# A minibinder against inosine-5'-monophosphate dehydrogenase from Bacillota

Target sequence: MNVERYCVSEKYTIKEVLEQFESYNNRVAIVTSSSNKVIGVVSQGDILRALSAGIGLYTPVNQVIRSSFLHLYKRDLAKAYPIFKKTLISLLPVINEDNELIDFITIGDIYEYLENGGK

Starting binder: QEFEFFESLISRLKRVLESGDFTDFDFSEADNGQFILLILELREEFGEESEDFERRFNEFLRLLAEFFENQ

All structures and binding outcomes here are computational predictions, not experimental measurements.

## Step 1: L61Q+L64H+F68M

In the binder's third helix, L61 rests on target L51 and S52, L64 on target L48, and F68 on target R27, Q44 and L48. The variant underperforms badly in silico, so the starting design remains the baseline. No reliable binding mode emerges. Polar replacements for the leucines probably cover the target's hydrophobic surface poorly.

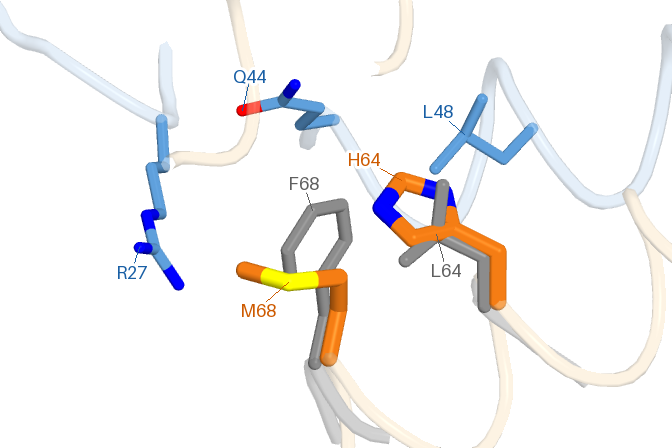
F68M and L64H overlaid on the baseline complex near target R27, Q44 and L48, with old side chains gray, new ones orange and target residues blue. Dashes in these pictures mark polar contacts in a single prediction; the discussion ignores those that don't recur across predictions.

## Step 2: G33P+L37Y

In the second helix, binder G33 grazes target E22, while L37 lies against target L18, E19 and E22. Predicted affinity decreases, and the pair is dropped. The binder's placement becomes uncertain. Tyrosine may be too bulky here, but its effect cannot be separated from the proline's.

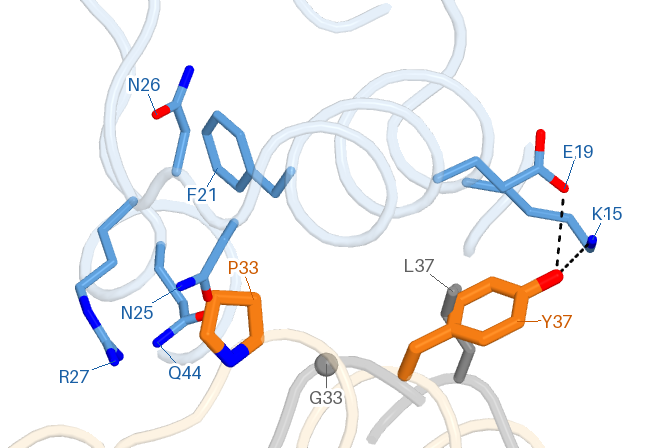
L37Y and G33P near target K15, E19, F21 and N25.

## Step 3: L37M+F68R

Binder L37 leans on target L18, E19 and E22, and F68 on target R27, Q44 and L48. The calculation strongly disfavors this pair, which is discarded. It yields no dependable complex. Arginine would bring positive charge close to target R27, a plausible source of repulsion.

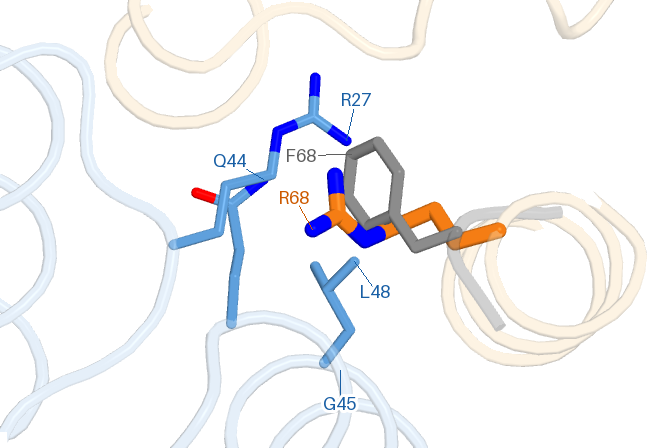
F68R beside target R27, Q44, G45 and L48.

## Step 4: R43H+E69R

Binder R43 only brushes target L51. E69 forms a salt bridge with target R49 but also sits near the like-charged target D46. The mutations are expected to reduce affinity sharply, and the baseline stands. With no trustworthy structure to inspect, one inference is that confronting R49 with another arginine costs more than relief near D46 repays. Losing R43 may also matter.

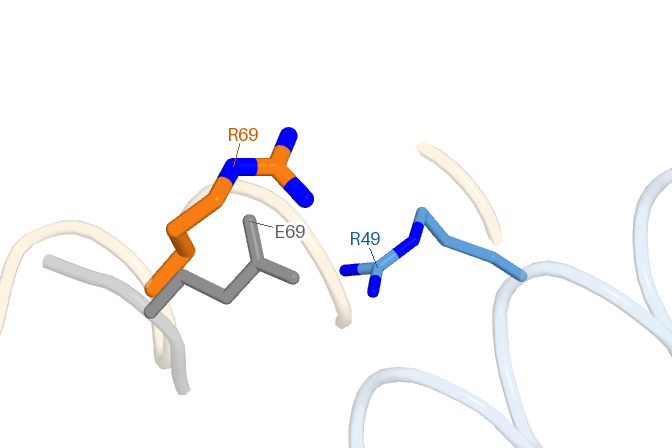
E69R overlaid on the baseline complex beside target R49.

## Step 5: Q34F+L37A+E41D

Along the second helix, binder Q34 hydrogen-bonds to target E22, L37 covers target L18, E19 and E22, and E41 pairs with target K15. The combination is predicted to be highly deleterious and is set aside. The model cannot settle on an arrangement. Phenylalanine cannot donate the hydrogen bond, alanine covers less surface and aspartate has less reach, so any could contribute.

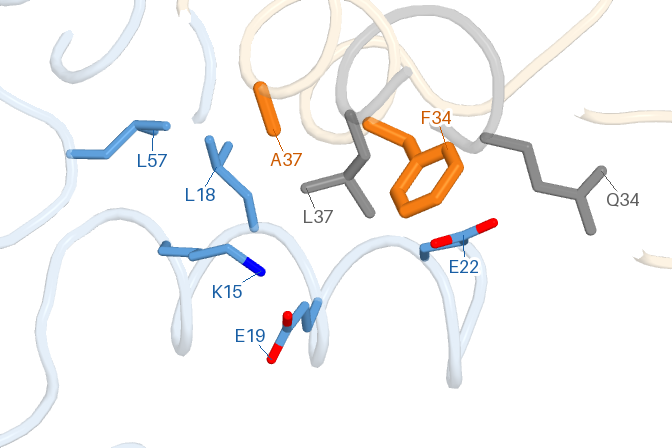
L37A and Q34F near target K15, L18, E19 and E22.

## Step 6: R43M+L61T

Binder R43 lies at the fringe of target L51, whereas L61 sits against both L51 and S52. Predicted affinity falls steeply, leaving the baseline unchanged. No convincing complex forms in the model. Short, polar threonine probably fills leucine's place poorly, although R43M may share responsibility.

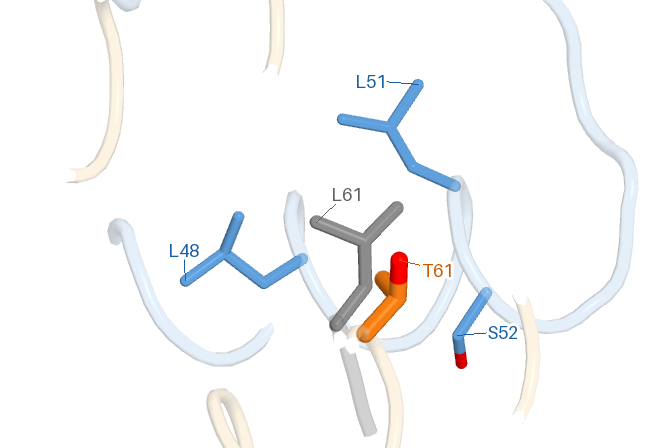
L61T overlaid on the baseline complex near target L48, L51 and S52.

## Step 7: L40M+R62K

Binder L40 contacts target L51 and L57, and R62 just reaches target S52. The pair is predicted to be neutral and is not adopted. M40 meets the same leucines, and K62 remains peripheral. Both mutations preserve side-chain character, which probably explains the tolerance.

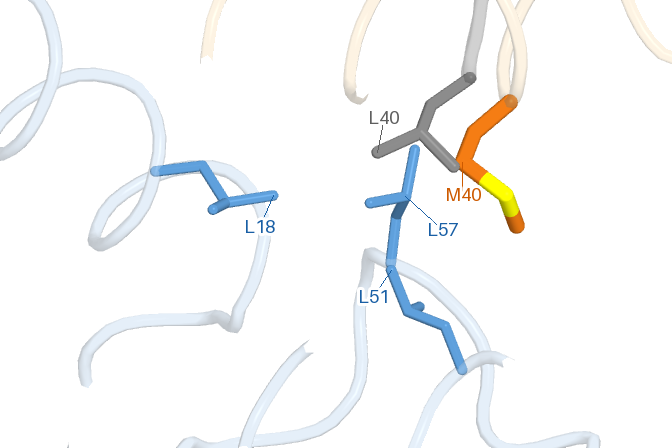
L40M among target L18, L51 and L57.

## Step 8: I36V+N58R+F68D

Binder I36 skims target Q44 and L48, N58 rests on target S52, and F68 lies across target R27, Q44 and L48. This variant greatly outperforms the baseline in silico and replaces it.

V36 settles against target L48, and R58 keeps the S52 contact. D68 forms a salt bridge with target R27 and hydrogen-bonds to Q44 and the backbone of G45, while still touching L48. Elsewhere, binder D31 gains a hydrogen bond to target Q44, and Q34 loses its bond to target E22. A carboxylate appears to suit this cluster of donors, which phenylalanine could only cover, but no mutation here is tested alone.

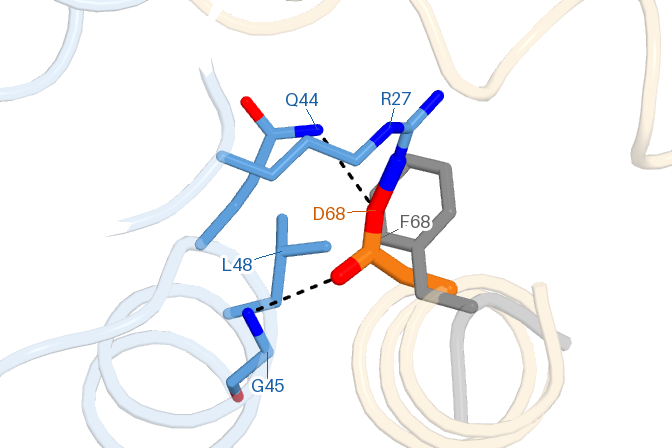
F68D with target R27, Q44, G45 and L48.

## Step 9: R43I+R62K+L63R

Binder R43 and L63 have no persistent target partner, and R62 lightly touches target R49 and S52. The set is strongly disfavored by the calculation and is not kept. The binding mode becomes uncertain, which the contacts do not explain. R62K was tolerated in step 7, so R43I or L63R may disturb the binder's own fold.

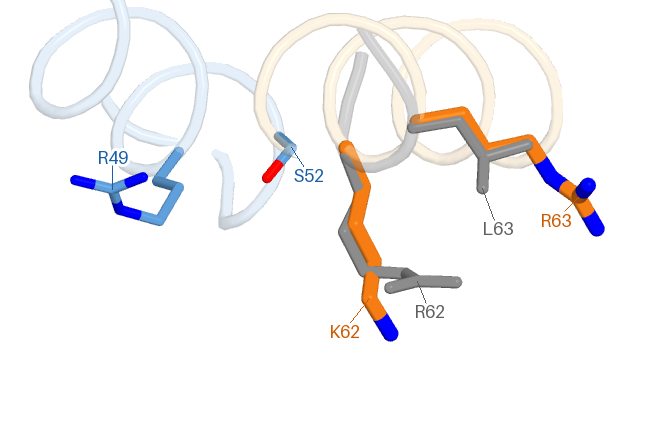
R62K and L63R near target R49 and S52.

## Step 10: E2R+G33P

Binder E2, in the first helix, makes no lasting target contact, and G33 grazes target E22 and Q44. Predicted affinity increases greatly, and both mutations enter the baseline.

R2 forms a salt bridge with target E22, and P33 nestles against target F21, E22 and N25. Binder Q34 now hydrogen-bonds to the E22 backbone, and binder E44 reaches target L57. Charge complementarity and a rigid ring near the start of the helix may both help. G33P also appeared in step 2, suggesting that the loss there came from L37Y or the different background.

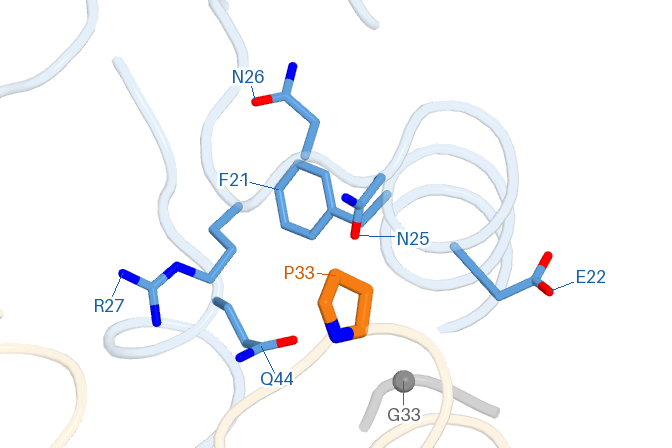
G33P beside target F21, E22, N25 and N26.

## Step 11: F3E+Q71N

Binder F3 has no stable target contact, and terminal Q71 only brushes target R27. Predicted affinity is essentially unchanged, so the baseline stays. Neither new residue engages the target consistently, and both positions probably lie too far out to matter much.

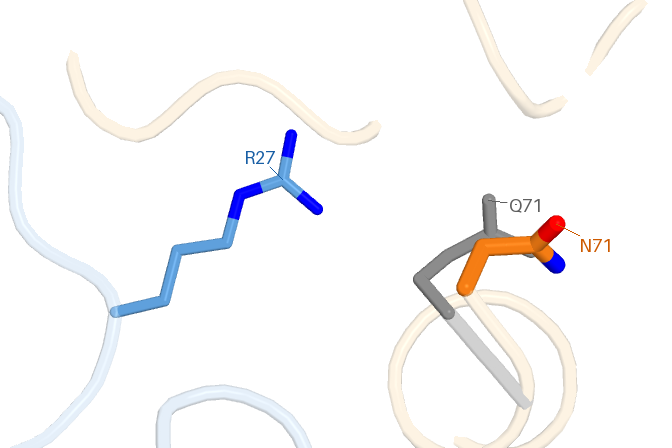
Q71N near target R27.

## Step 12: R58Q+A65K

In the baseline, binder R58 touches target S52 and hydrogen-bonds to the backbone of S52 and A53. A65 fits against target L48 and R49. The pair is expected to reduce affinity greatly and is rejected. The binder shifts, and neither new residue holds a target contact. Glutamine may lack arginine's reach, while lysine may crowd the alanine's site and repel R49.

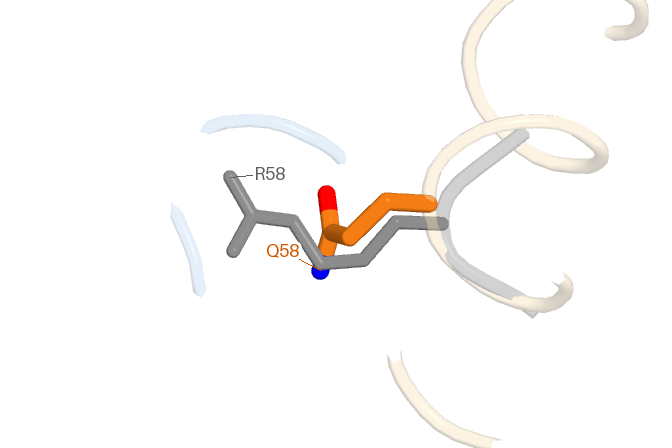
R58Q, with the baseline binder overlaid on the shifted complex and no target residue near enough to draw.

## Step 13: V36T+L37I

Binder V36 now touches target Q44, and L37 touches target E19 and E22. The calculation treats the pair as neutral, and it is not carried forward. T36 meets target L18 and L48, and I37 turns toward target K15 and L18. Binder E41 gains a salt bridge with target K15, while Q34 loses its bond to the E22 backbone. These similarly sized replacements seem to trade contacts evenly.

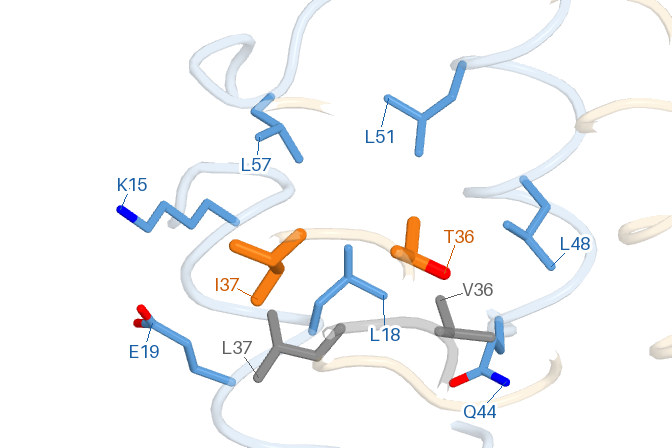
L37I and V36T near target K15, L18, Q44 and L48.

## Step 14: L37V+L61V+E66K

Binder L37 adjoins target E19 and E22, L61 covers target L51 and S52, and E66 is marginally in touch with target R49. The variant underperforms by a wide margin in silico, and the baseline holds.

V37 contacts target K15 and L18, as I37 did. V61 keeps its partners, K66 has none, and binder D31 loses its salt bridge with target R27. That loss, or looser packing by the smaller valines, may account for the result.

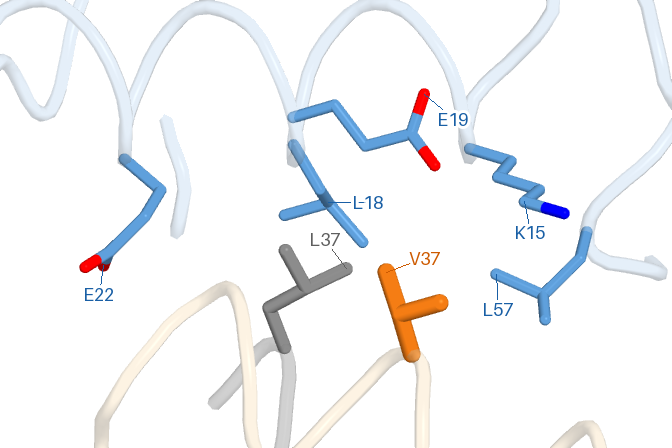
L37V near target K15, L18, E19 and E22.

## Step 15: V36W+R58K

Binder V36 sits against target Q44, and R58 bonds to the backbone of target S52 and A53. The mutations are predicted to be strongly deleterious and are abandoned.

W36 spans target L18, Q44 and L48, but binder P33 loses target F21 and N25, suggesting that the large ring displaces its neighbors. K58 merely grazes S52. Lysine keeps the charge but apparently cannot reproduce the guanidinium group's hydrogen bonds.

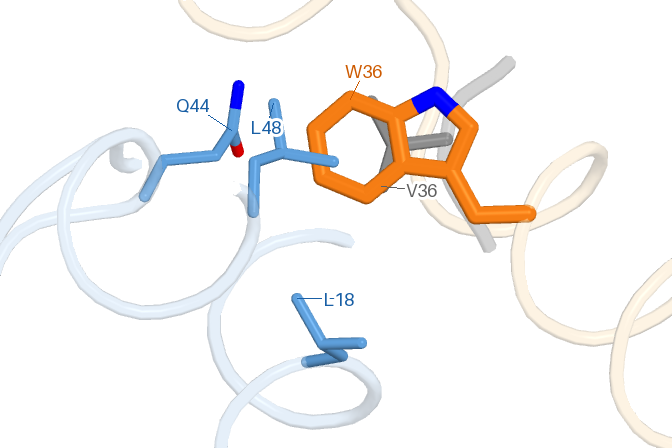
V36W among target L18, Q44 and L48.

## Step 16: L61Q+D68Q

Binder L61 lies on target L51 and S52, while D68 engages target R27, Q44 and G45. Predicted affinity drops markedly, and neither mutation is retained. No credible docking is found. Glutamine forfeits the salt bridge at 68 and brings polarity to a hydrophobic contact at 61, and either could be costly.

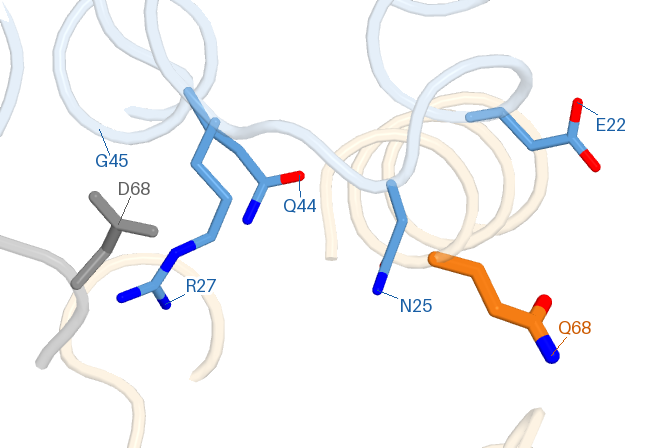
D68Q overlaid on the baseline complex near target R27, Q44 and G45.

## Step 17: L37M+L40H

Binder L37 meets target E19 and E22, and L40 meets target L51 and L57. The calculation heavily disfavors the pair, so the baseline remains. The binder moves: M37 has no steady partner, and H40 instead hydrogen-bonds to target R27. Since methionine was tolerated at 40, histidine's polarity probably suits the leucine patch poorly, though L37M may contribute.

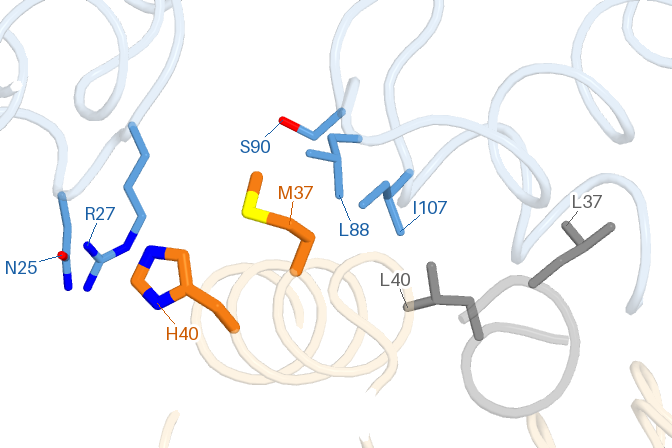
L40H and L37M, with the baseline binder overlaid on the shifted complex, near target N25, R27 and L88.

## The resulting design

The best design is the step 10 baseline, carrying E2R+G33P+I36V+N58R+F68D. It far outperforms the starting binder in silico, and its interface is predicted with confidence.

Final binder: QRFEFFESLISRLKRVLESGDFTDFDFSEADNPQFVLLILELREEFGEESEDFERRFREFLRLLAEFDENQ

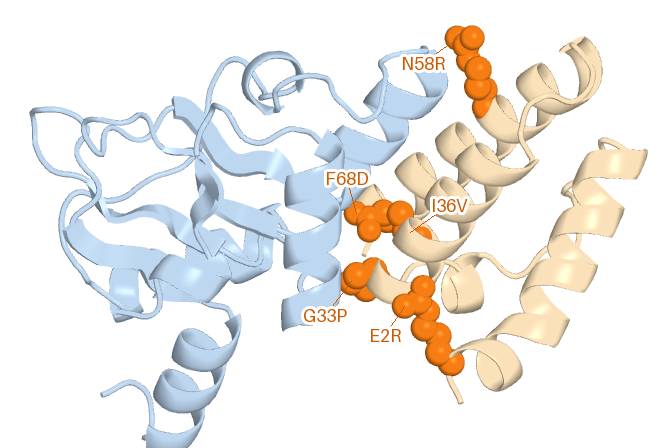
The final complex, with the target pale blue, the binder pale orange and mutated side chains as orange spheres.

## What this target wants from a binder

The predictions favor a hydrophobic center ringed by matched polar groups, although every mutation was tested in combination. Binder L40, L61 and L64 cover target L48, L51 and L57, with methionine tolerated at 40. Small side chains suit binder positions 36 and 65, and leucine or isoleucine suits 37.

Around this center, the calculation favors acidic binder residues at 31 and 68 for target R27 and Q44, at 69 for target R49, and at 44 for target K15. It favors arginine at 2 for target E22 and at 58 for the backbone of target S52 and A53. Proline at 33 fits against target F21, E22 and N25.

The predictions argue against polar residues on the leucine patch, bulky rings at 36 or 37, and positive charge facing target R27 or R49. Every variant replacing binder R43 is also disfavored, for reasons its scant target contact does not reveal.